# Fitting an antibody to a charged DUF433 surface

A protein surface that mixes charged side chains, exposed backbone and hydrophobic patches makes competing demands on a binder. Covering nonpolar groups releases water favorably, but every polar group buried alongside them gives up its water and needs a new partner. Such a site, built from helices and loops, was presented by a DUF433 domain-containing protein from Halobacteria.

Target sequence, possibly a single domain of the protein: MSSTVQIVKTPDILHGKPRVEGTRVGVLQVGELVRQRQWSISEVADQLGLDDAQVRAATEYYDEHPELMDTLRAQKEARKRSVTQQSQAE

Starting antibody Fv, with heavy and light variable domains: VH: EVQLVESGGGLVQPGGSLRLSCAASGFFLVLFNIHWVRQAPGKGLEWVASIQLAEGYLYYADSVKGRFTISADTSKNTAYLQMNSLRAEDTAVYYCAREIFNKDSIDIALGYWGQGTLVTVSS VL: DIQMTQSPSSLSASVGDRVTITCRASQSIRNNPAWYQQKPGKAPKLLIYSTSRLQSGVPSRFSGSRSGTDFTLTISSLQPEDFATYYCQQDYTDPVTFGQGTKVEIK

In silico complex, binder last:
């Protein structure tokens, strides 16, 4: 089946990270659910308010870009530490 | 079904502290963005803080920055708002709210709200 | 920060009236805004998002529209359960901001 679902990067949405076009749902989040937590496509779609095709497109992109996903995951963890320290700094 | 239940409000003196809880059910907290919105008696809605757990971002209104800390315990499916150095102007009903996700929209709207918990800061 | 300025602050109307509430954004926010209804002692309820999209379960007498940076909530025929306070909200840029509210009262 030809996919009409695109993965896009837009600086002002999700800080430029890859996302399902037309949504604020990031590829990393979808891929982690499908591949790391082994949720079915339909469970992810139901939980995140997506179509199955959108989940498949995000998962495919996730599988095709493992180094990017590793980078984004590491940045997320570092970001959580940094923001916690900022919120304490008044 | 999606539900949010706030707790932890009460009467506290200026300079005091409270921790509010937002217990979530019907969805996994880690997947969604949670907001705290407050409403002073007889006044409008004021956004206070947000946690974007899927991405690890935290945001605060200028009026609370440095005094309030938003956090979550994903194992308990619960978000928290730690409120320190409380002032009279922090007196309000505090709501937690979850965004709707929309397969055809990038816009964010708060589709799910708890019933609120009252915080009164009074000498 | 983007300011959302609502008008009027309050209005009195009768059942069956057409009611219009306006929210002006301080800068372009495209079709971002949402609208909420709140009754006394209750949490806000989402009515409309992305300017004109009706939330599930909201009666079709509610509608939203845009002209430039002016956003409008319209109730085509006011019902007894519609007496409430209405808020607009943007999240086009951080931080999230709400309008100051419009109270709709029975005449």
């Amino acid at each position: 089946m030809s996919s009409t679902v695109q993965i896009v990067k837009t600086p002002d949405i999700l800080h430029g990270k890859p996302r399902v076009e037309g949504t604020r749902v990031g590829v990393l989040q979808v891929g982690e659910l499908v591949r790391q937590r082994q949720w079915s496509i339909s469970e992810v779609a139901d939980q995140l308010g997506l179509d199955d095709a959108q989940v498949r497109a995000a998962t495919e992109y996730y599988d095709e870009h493992p180094e990017l996903m590793d980078t984004l995951r590491a940045q997320k963890e570092a970001r959580k530490r940094s923001v916690t320290q900022q919120s304490q700094a008044e | 079904e999606v539900q949010l239940v706030e707790s932890g409000g009460g009467l506290v003196q200026p300079g005091g502290s409270l921790r509010l809880s937002c217990a979530a059910s019907g969805f996994f907290l880690v997947l969604f963005n949670i907001h705290w919105v407050r409403q002073a008696p007889g006044k409008g809605l004021e956004w206070v803080a947000s946690i974007q757990l899927a991405e690890g971002y935290l945001y605060y209104a200028d009026s609370v920055k440095g005094r309030f800390t938003i956090s979550a315990d994903t194992s308990k499916n619960t978000a928290y708002l730690q409120m320190n150095s409380l002032r009279a102007e922090d007196t309000a009903v505090y709501y937690c709210a979850r965004e709707i996700f929309n397969k055809d929209s990038i816009d964010i709207a708060l589709g799910y709200w708890g019933q609120g918990t009252l915080v009164t800061v009074s000498s | 920060d983007i300011q959302m300025t609502q008008s009027p602050s309050s209005l009195s109307a009768s059942v069956g009236d057409r009611v219009t509430i306006t929210c002006r954004a301080s800068q372009s926010i495209r079709n971002n805004p949402a609208w909420y209804q709140q009754k006394p002692g209750k949490a806000p309820k989402l009515l409309i998002y992305s300017t004109s999209r009706l939330q599930s379960g909201v009666p079709s007498r509610f509608s939203g529209s845009r002209s430039g940076t002016d956003f409008t909530l319209t109730i085509s025929s006011l019902q007894p359960e519609d007496f409430a306070t209405y808020y607009c909200q943007q999240d086009y840029t951080d931080p999230v901001t709400f309008g100051q509210g419009t109270k709709v009262e029975i005449k």

All structures and binding effects described here were predicted by computation, and none was measured in a laboratory. Antibody residues carry H: for heavy or L: for light, target residues have no prefix, and numbering runs sequentially along each chain. Each variant was compared with its parent, the best design up to that point.

## CDR-H3 and the target's G22 loop

Consider H:N102D, at an asparagine that only grazed G22, T23 and G49. Relative to the parent, the predicted affinity was sharply lowered. No reliable complex emerged, and the starting design was kept. Aspartate has nearly the shape of asparagine but trades a hydrogen-bond donor for a charge, which may have been poorly accommodated here.

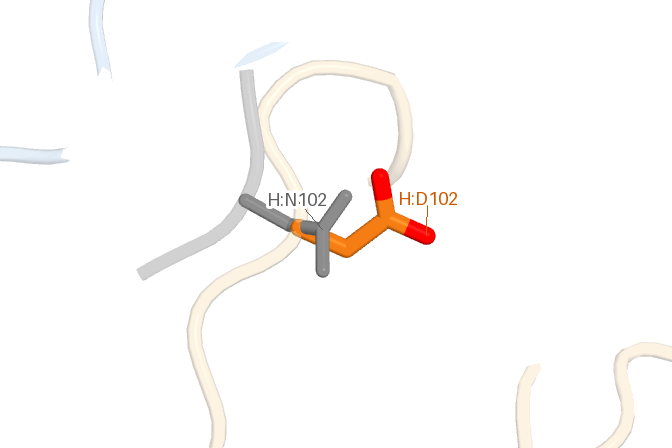
H:N102D, with no target residue near enough to draw; in close-ups the old side chain is gray, the new one orange and target residues blue. Throughout, dashed lines are the polar contacts of just the one model drawn; a bond that most other predictions lack is treated as absent in the text.

H:I106T replaced an isoleucine that lay against I13, G22 and T23 and hydrogen-bonded to R24 through backbone. Modelled in complex with the target, this variant was seemingly a stronger binder, and it became the parent. Threonine kept the same contacts, so they did not explain the gain. A smaller, more polar side chain that was still β-branched perhaps suited this partly polar loop.

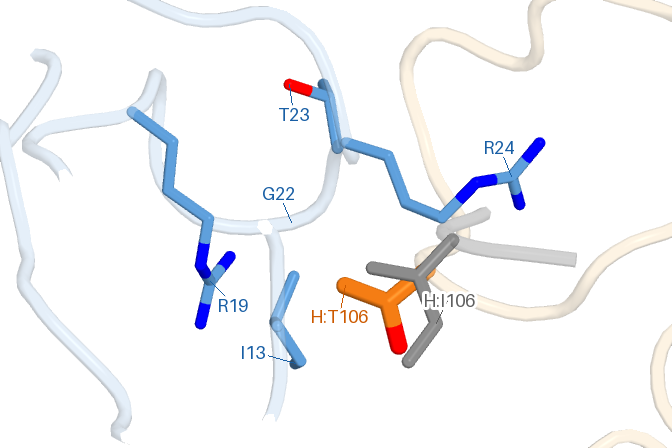
H:I106T beside target I13, R19, G22, T23 and R24.

## CDR-H2 and both ends of CDR-H3

H:L58W and H:E99W came together, replacing a leucine that rested on V83 and a glutamate that formed a salt bridge with R24. Compared with the parent, the pair produced looser predicted binding and was dropped. H:W58 touched K80 and V83, while H:W99 lay against R24. Backbone hydrogen bonds appeared from H:A54 to K76 and from H:G56 to R79, but H:E55 lost its salt bridge with R79. The added contacts may not have repaid the lost charge pairing, though neither substitution could be blamed individually.

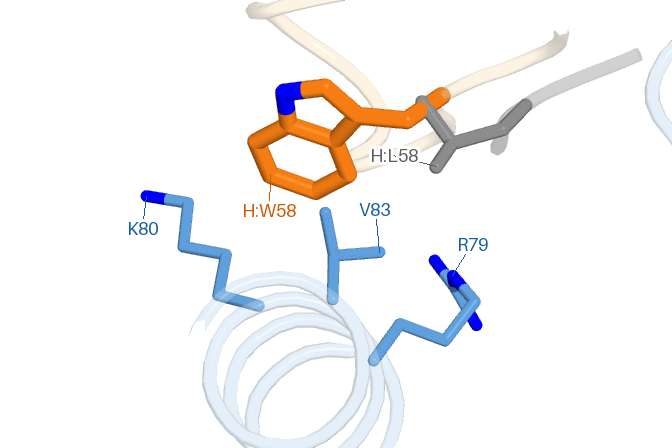
H:L58W near target R79, K80 and V83.

H:K103P altered a lysine that lay along L50 and D51, paired with the D51 carboxylate and made a backbone hydrogen bond to Q54. Were the binder to take on this substitution, the expected result would be a severe loss of binding. The variant had no dependable placement on the target and was set aside. Proline lacks both the charge and the backbone NH, and it restricts loop shape; any of these could have mattered.

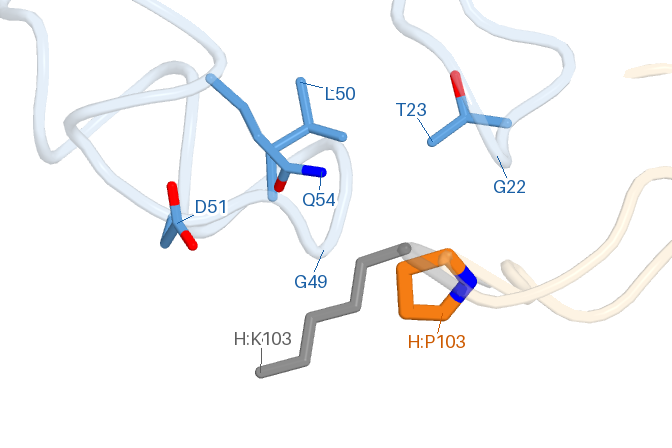
H:K103P with target G22, T23, G49, L50, D51 and Q54.

H:S105N changed a serine whose main chain hydrogen-bonded to that of G22. The prediction was that it probably impaired binding badly, so the serine stayed. The complex could not be modelled with confidence. A bond between two backbones requires a close approach, which the larger asparagine may have obstructed.

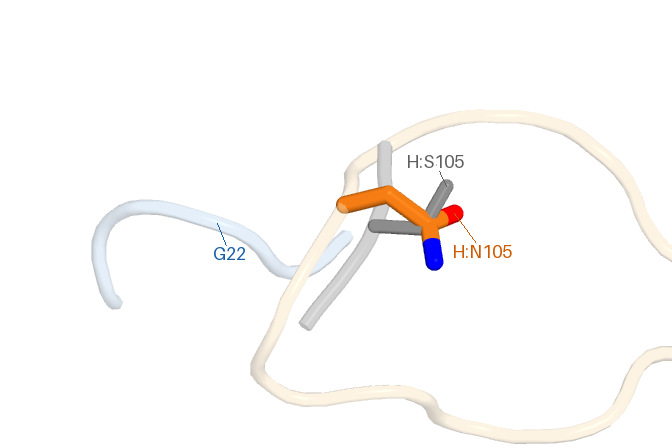
H:S105N next to target G22.

Consider H:Y57I together with H:T106N. The tyrosine lay against H15 and R79 and hydrogen-bonded to K17 and R79, while the threonine covered I13, G22 and T23 and kept the backbone bond to R24. Predicted affinity fell far below the parent's. No trustworthy arrangement was found, and neither substitution was retained. Isoleucine removed an aromatic ring and a hydroxyl, and asparagine removed a branched packing surface, but their effects could not be separated.

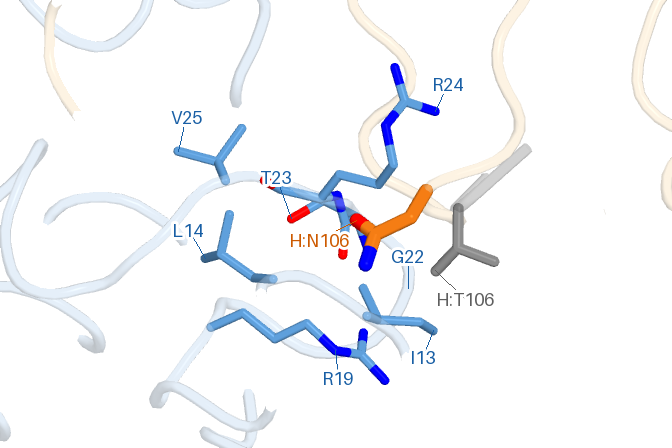
H:T106N, with the variant laid onto the earlier design's pose, among target I13, L14, R19, G22, T23, R24 and V25.

## CDR-H1 and the hydrophobic patch

H:L31T was combined with H:L53Y. H:L31 sat against L33, W39 and L48, with a backbone hydrogen bond to Q29, whereas H:L53 just brushed K80. In the model, this variant appeared to be a much weaker binder. It found no convincing position and was discarded. Threonine may have been too short and polar for the patch, or tyrosine too bulky near K80.

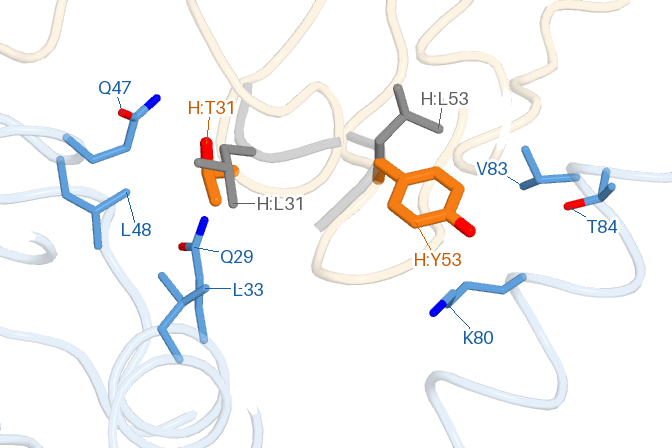
H:L31T and H:L53Y with target Q29, L33, Q47, L48, K80, V83 and T84.

H:F32W enlarged a phenylalanine that had only slight contact with Q47. Compared with the parent, it produced far looser predicted binding and was not kept. The variant's placement was too uncertain to assign contacts. Since the original ring contributed little direct contact, the larger indole may have crowded neighboring antibody residues or the nearby target helix.

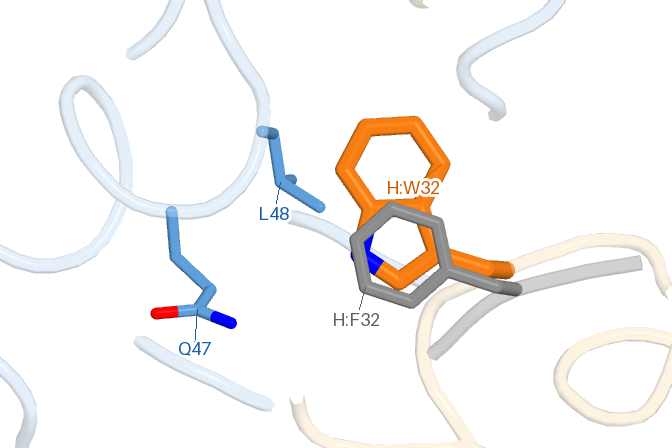
H:F32W beside target Q47 and L48.

H:L31H, on its own, replaced the leucine that covered L33, W39 and L48. Were the binder to adopt it, a large loss of binding would be expected. Again no reliable complex formed in the model, and leucine remained. A flat, polar imidazole was plausibly a poor match for these nonpolar side chains. The same preference could account for the earlier variant containing H:T31.

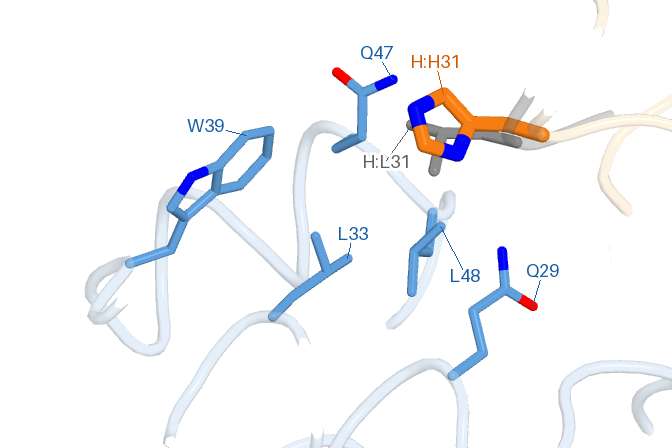
H:L31H with target Q29, L33, W39, Q47 and L48.

## CDR-H2 and the basic residues around R79

H:E55D was paired with H:D104Q. The glutamate touched L14 and held R79 by both a salt bridge and a backbone hydrogen bond; the aspartate scarcely reached G22. By prediction, the pair probably impaired binding severely, and the parent stood. No well-defined complex was obtained. Shortening H:E55 may have pulled its charge away from R79, although neutralizing H:D104 could equally have disturbed CDR-H3.

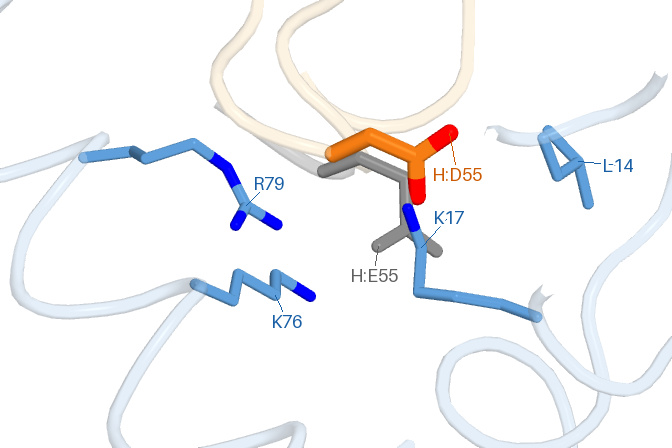
H:E55D near target L14, K17, K76 and R79.

Consider H:Y57D, which replaced the tyrosine packed against H15 and R79 and hydrogen-bonded to K17 and R79. Relative to the parent, computed affinity was greatly lowered, and the tyrosine was kept. Yet aspartate still touched H15 and formed salt bridges with K17 and R79. H:E55 also gained a salt bridge with K17, and H:A54 a backbone hydrogen bond to K76.

Exposed salt bridges compete with water, and these apparently could not replace an aromatic ring lying against arginine. A need for that ring would also fit the earlier variant containing H:I57.

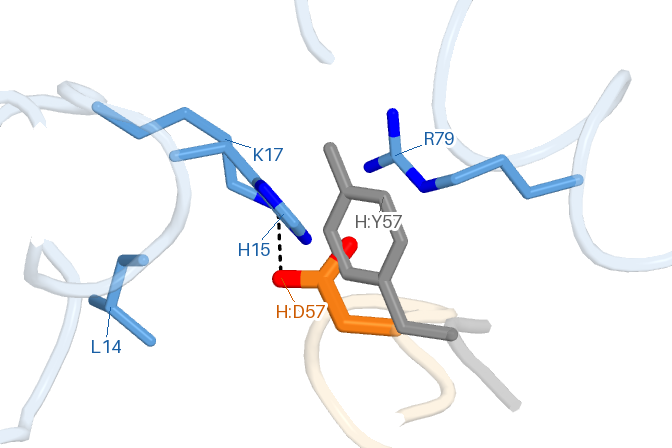
H:Y57D among target L14, H15, K17 and R79.

## The light chain near D12 and heavy-chain rings near Q47 and L48

L:R30S removed an arginine that formed a salt bridge with D12. Modelled with the target, the variant seemed a weaker binder and was not carried forward. Serine made no lasting contact, and H:E55 lost its packing against L14. Either loss could have contributed in this parent.

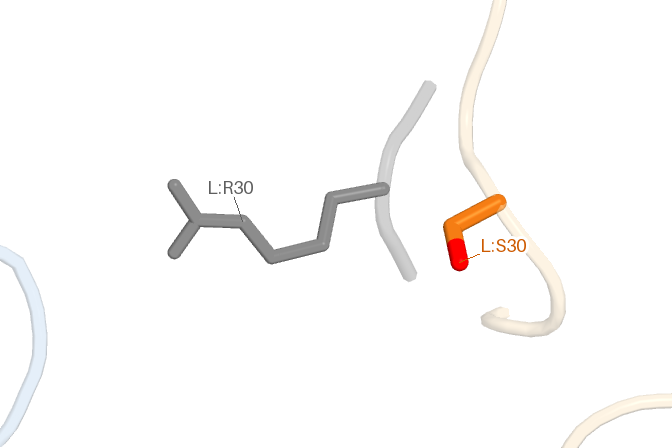
L:R30S, with the old binder laid onto the new pose and no target residue near enough to draw.

H:F101L and L:Y92K were introduced together. The phenylalanine rested on V25 and L48, and the tyrosine only skimmed D12. Compared with the parent, the pair produced tighter predicted binding, and both substitutions joined H:I106T in the new parent. H:L101 lay against L48 and G49, L:K92 had no persistent target contact, and H:E55 no longer packed against L14. Leucine may have fitted the helix end better, or lysine may have offered longer-range attraction to D12. Neither was tested alone.

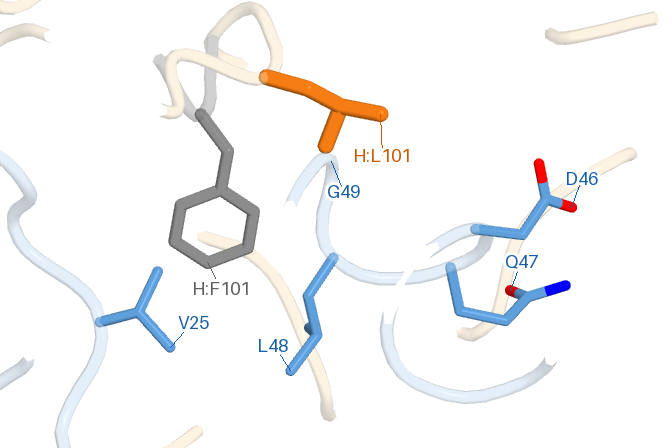
H:F101L with target V25, D46, Q47, L48 and G49.

H:F32H returned to the phenylalanine that lightly touched Q47. Were the binder to take on histidine here, the expected result would be an improvement in binding, and this variant became the parent. Histidine still only grazed Q47, but H:L53 gained a backbone hydrogen bond to K80. Taken with the tryptophan result, this suggested that a smaller ring let the neighboring loops settle more favorably, though polarity could also have played a part.

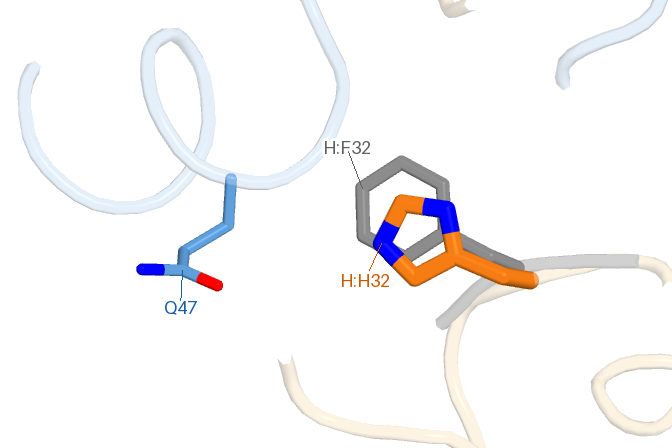
H:F32H beside target Q47.

## The CDR-H3 tip and CDR-L1

H:K103P was tried in this newer parent, where lysine still contacted L50, paired with D51 and made its backbone bond to Q54. According to the prediction, it probably impaired binding heavily, and it was dropped. Proline merely brushed G22, retaining none of the lysine's contacts. The agreement between two parents suggested that this position needed the lysine's charge and reach, its backbone freedom, or both.

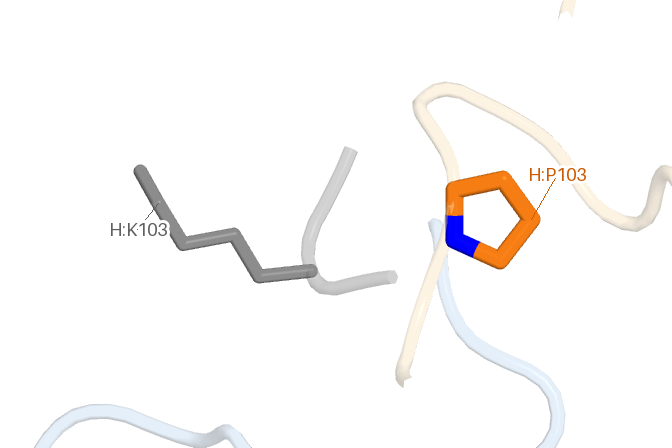
H:K103P, with the old binder laid onto the new pose and no target residue near enough to draw.

Consider H:S105T, at the serine joined backbone to backbone with G22. Predicted affinity was lowered relative to the parent, so serine was retained. Threonine preserved the G22 bond, and H:K103 gained a main-chain hydrogen bond with G49, but packing was lost between H:L101 and G49 and between H:K103 and L50. The extra methyl group may have nudged the loop, consistent with the limited room suggested by asparagine.

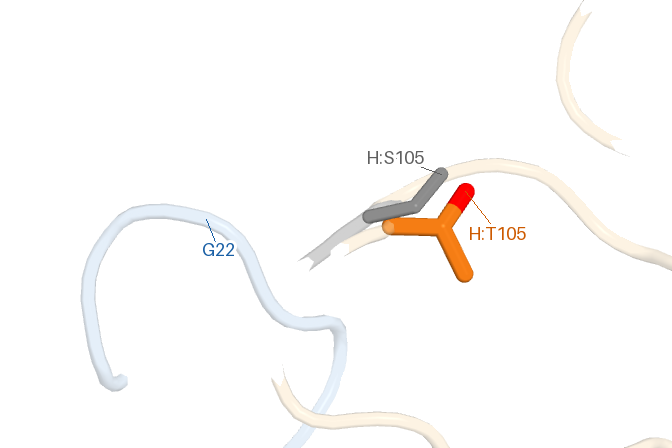
H:S105T next to target G22.

L:R30S was also repeated in this parent, again replacing the arginine paired with D12. Modelled in complex, the variant was seemingly no different as a binder, and the parent was kept. Serine again had no stable target contact, so the salt bridge appeared dispensable here. Perhaps L:K92 now supplied positive charge nearby, or the earlier penalty reflected the L14 contact that this parent had already lost. The contacts did not settle the question.

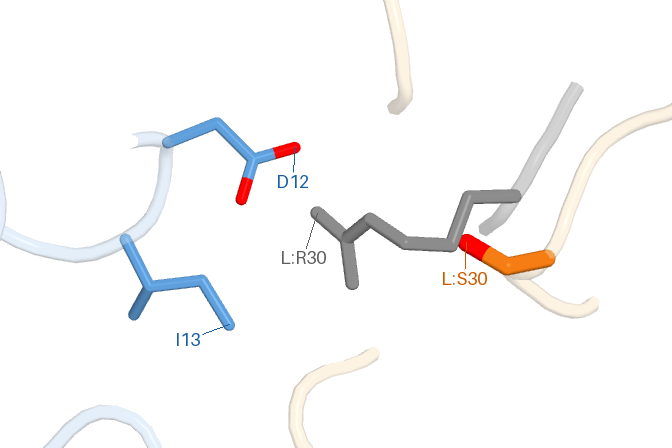
L:R30S near target D12 and I13.

## The whole interface

The best design carried H:F32H, H:F101L, H:I106T and L:Y92K, and was predicted to bind far better than the starting antibody.

Its sequence: VH: EVQLVESGGGLVQPGGSLRLSCAASGFFLVLHNIHWVRQAPGKGLEWVASIQLAEGYLYYADSVKGRFTISADTSKNTAYLQMNSLRAEDTAVYYCAREILNKDSTDIALGYWGQGTLVTVSS VL: DIQMTQSPSSLSASVGDRVTITCRASQSIRNNPAWYQQKPGKAPKLLIYSTSRLQSGVPSRFSGSRSGTDFTLTISSLQPEDFATYYCQQDKTDPVTFGQGTKVEIK

Its interface was modelled with confidence and was dominated by the heavy chain. Further contacts included a hydrogen bond from H:Y59 to H15, and salt bridges from framework H:R19 to E90 and from L:D94 to R24.

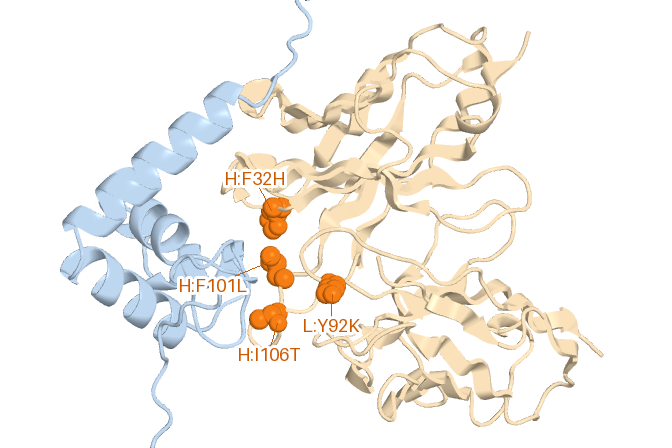
The final complex, with the target pale blue, the binder pale orange and side chains that differ from the start as orange spheres.

## What this target wanted

The predictions favored hydrophobic cover for L33, W39 and L48, supplied by leucine at H:31 and supported by H:F28, which was never varied. Around H15, K17 and R79, they favored tyrosine at H:57, with glutamate at H:55 reaching R79, although H:55 was changed only in a pair. In CDR-H3, they favored neutral asparagine at H:102, lysine at H:103 facing D51, a small serine at H:105 beside G22, and threonine at H:106. A compact histidine suited H:32. Leucine at H:101 and lysine at L:92 were supported only jointly, and the value of L:R30 depended on the parent.

The predictions argued against histidine in the hydrophobic patch, tryptophan at H:32, a negative charge at H:102, proline at H:103 and added bulk at H:105. They also argued against trading the H:57 ring for charge: extra salt bridges did not make up for a side chain that seemed to fit.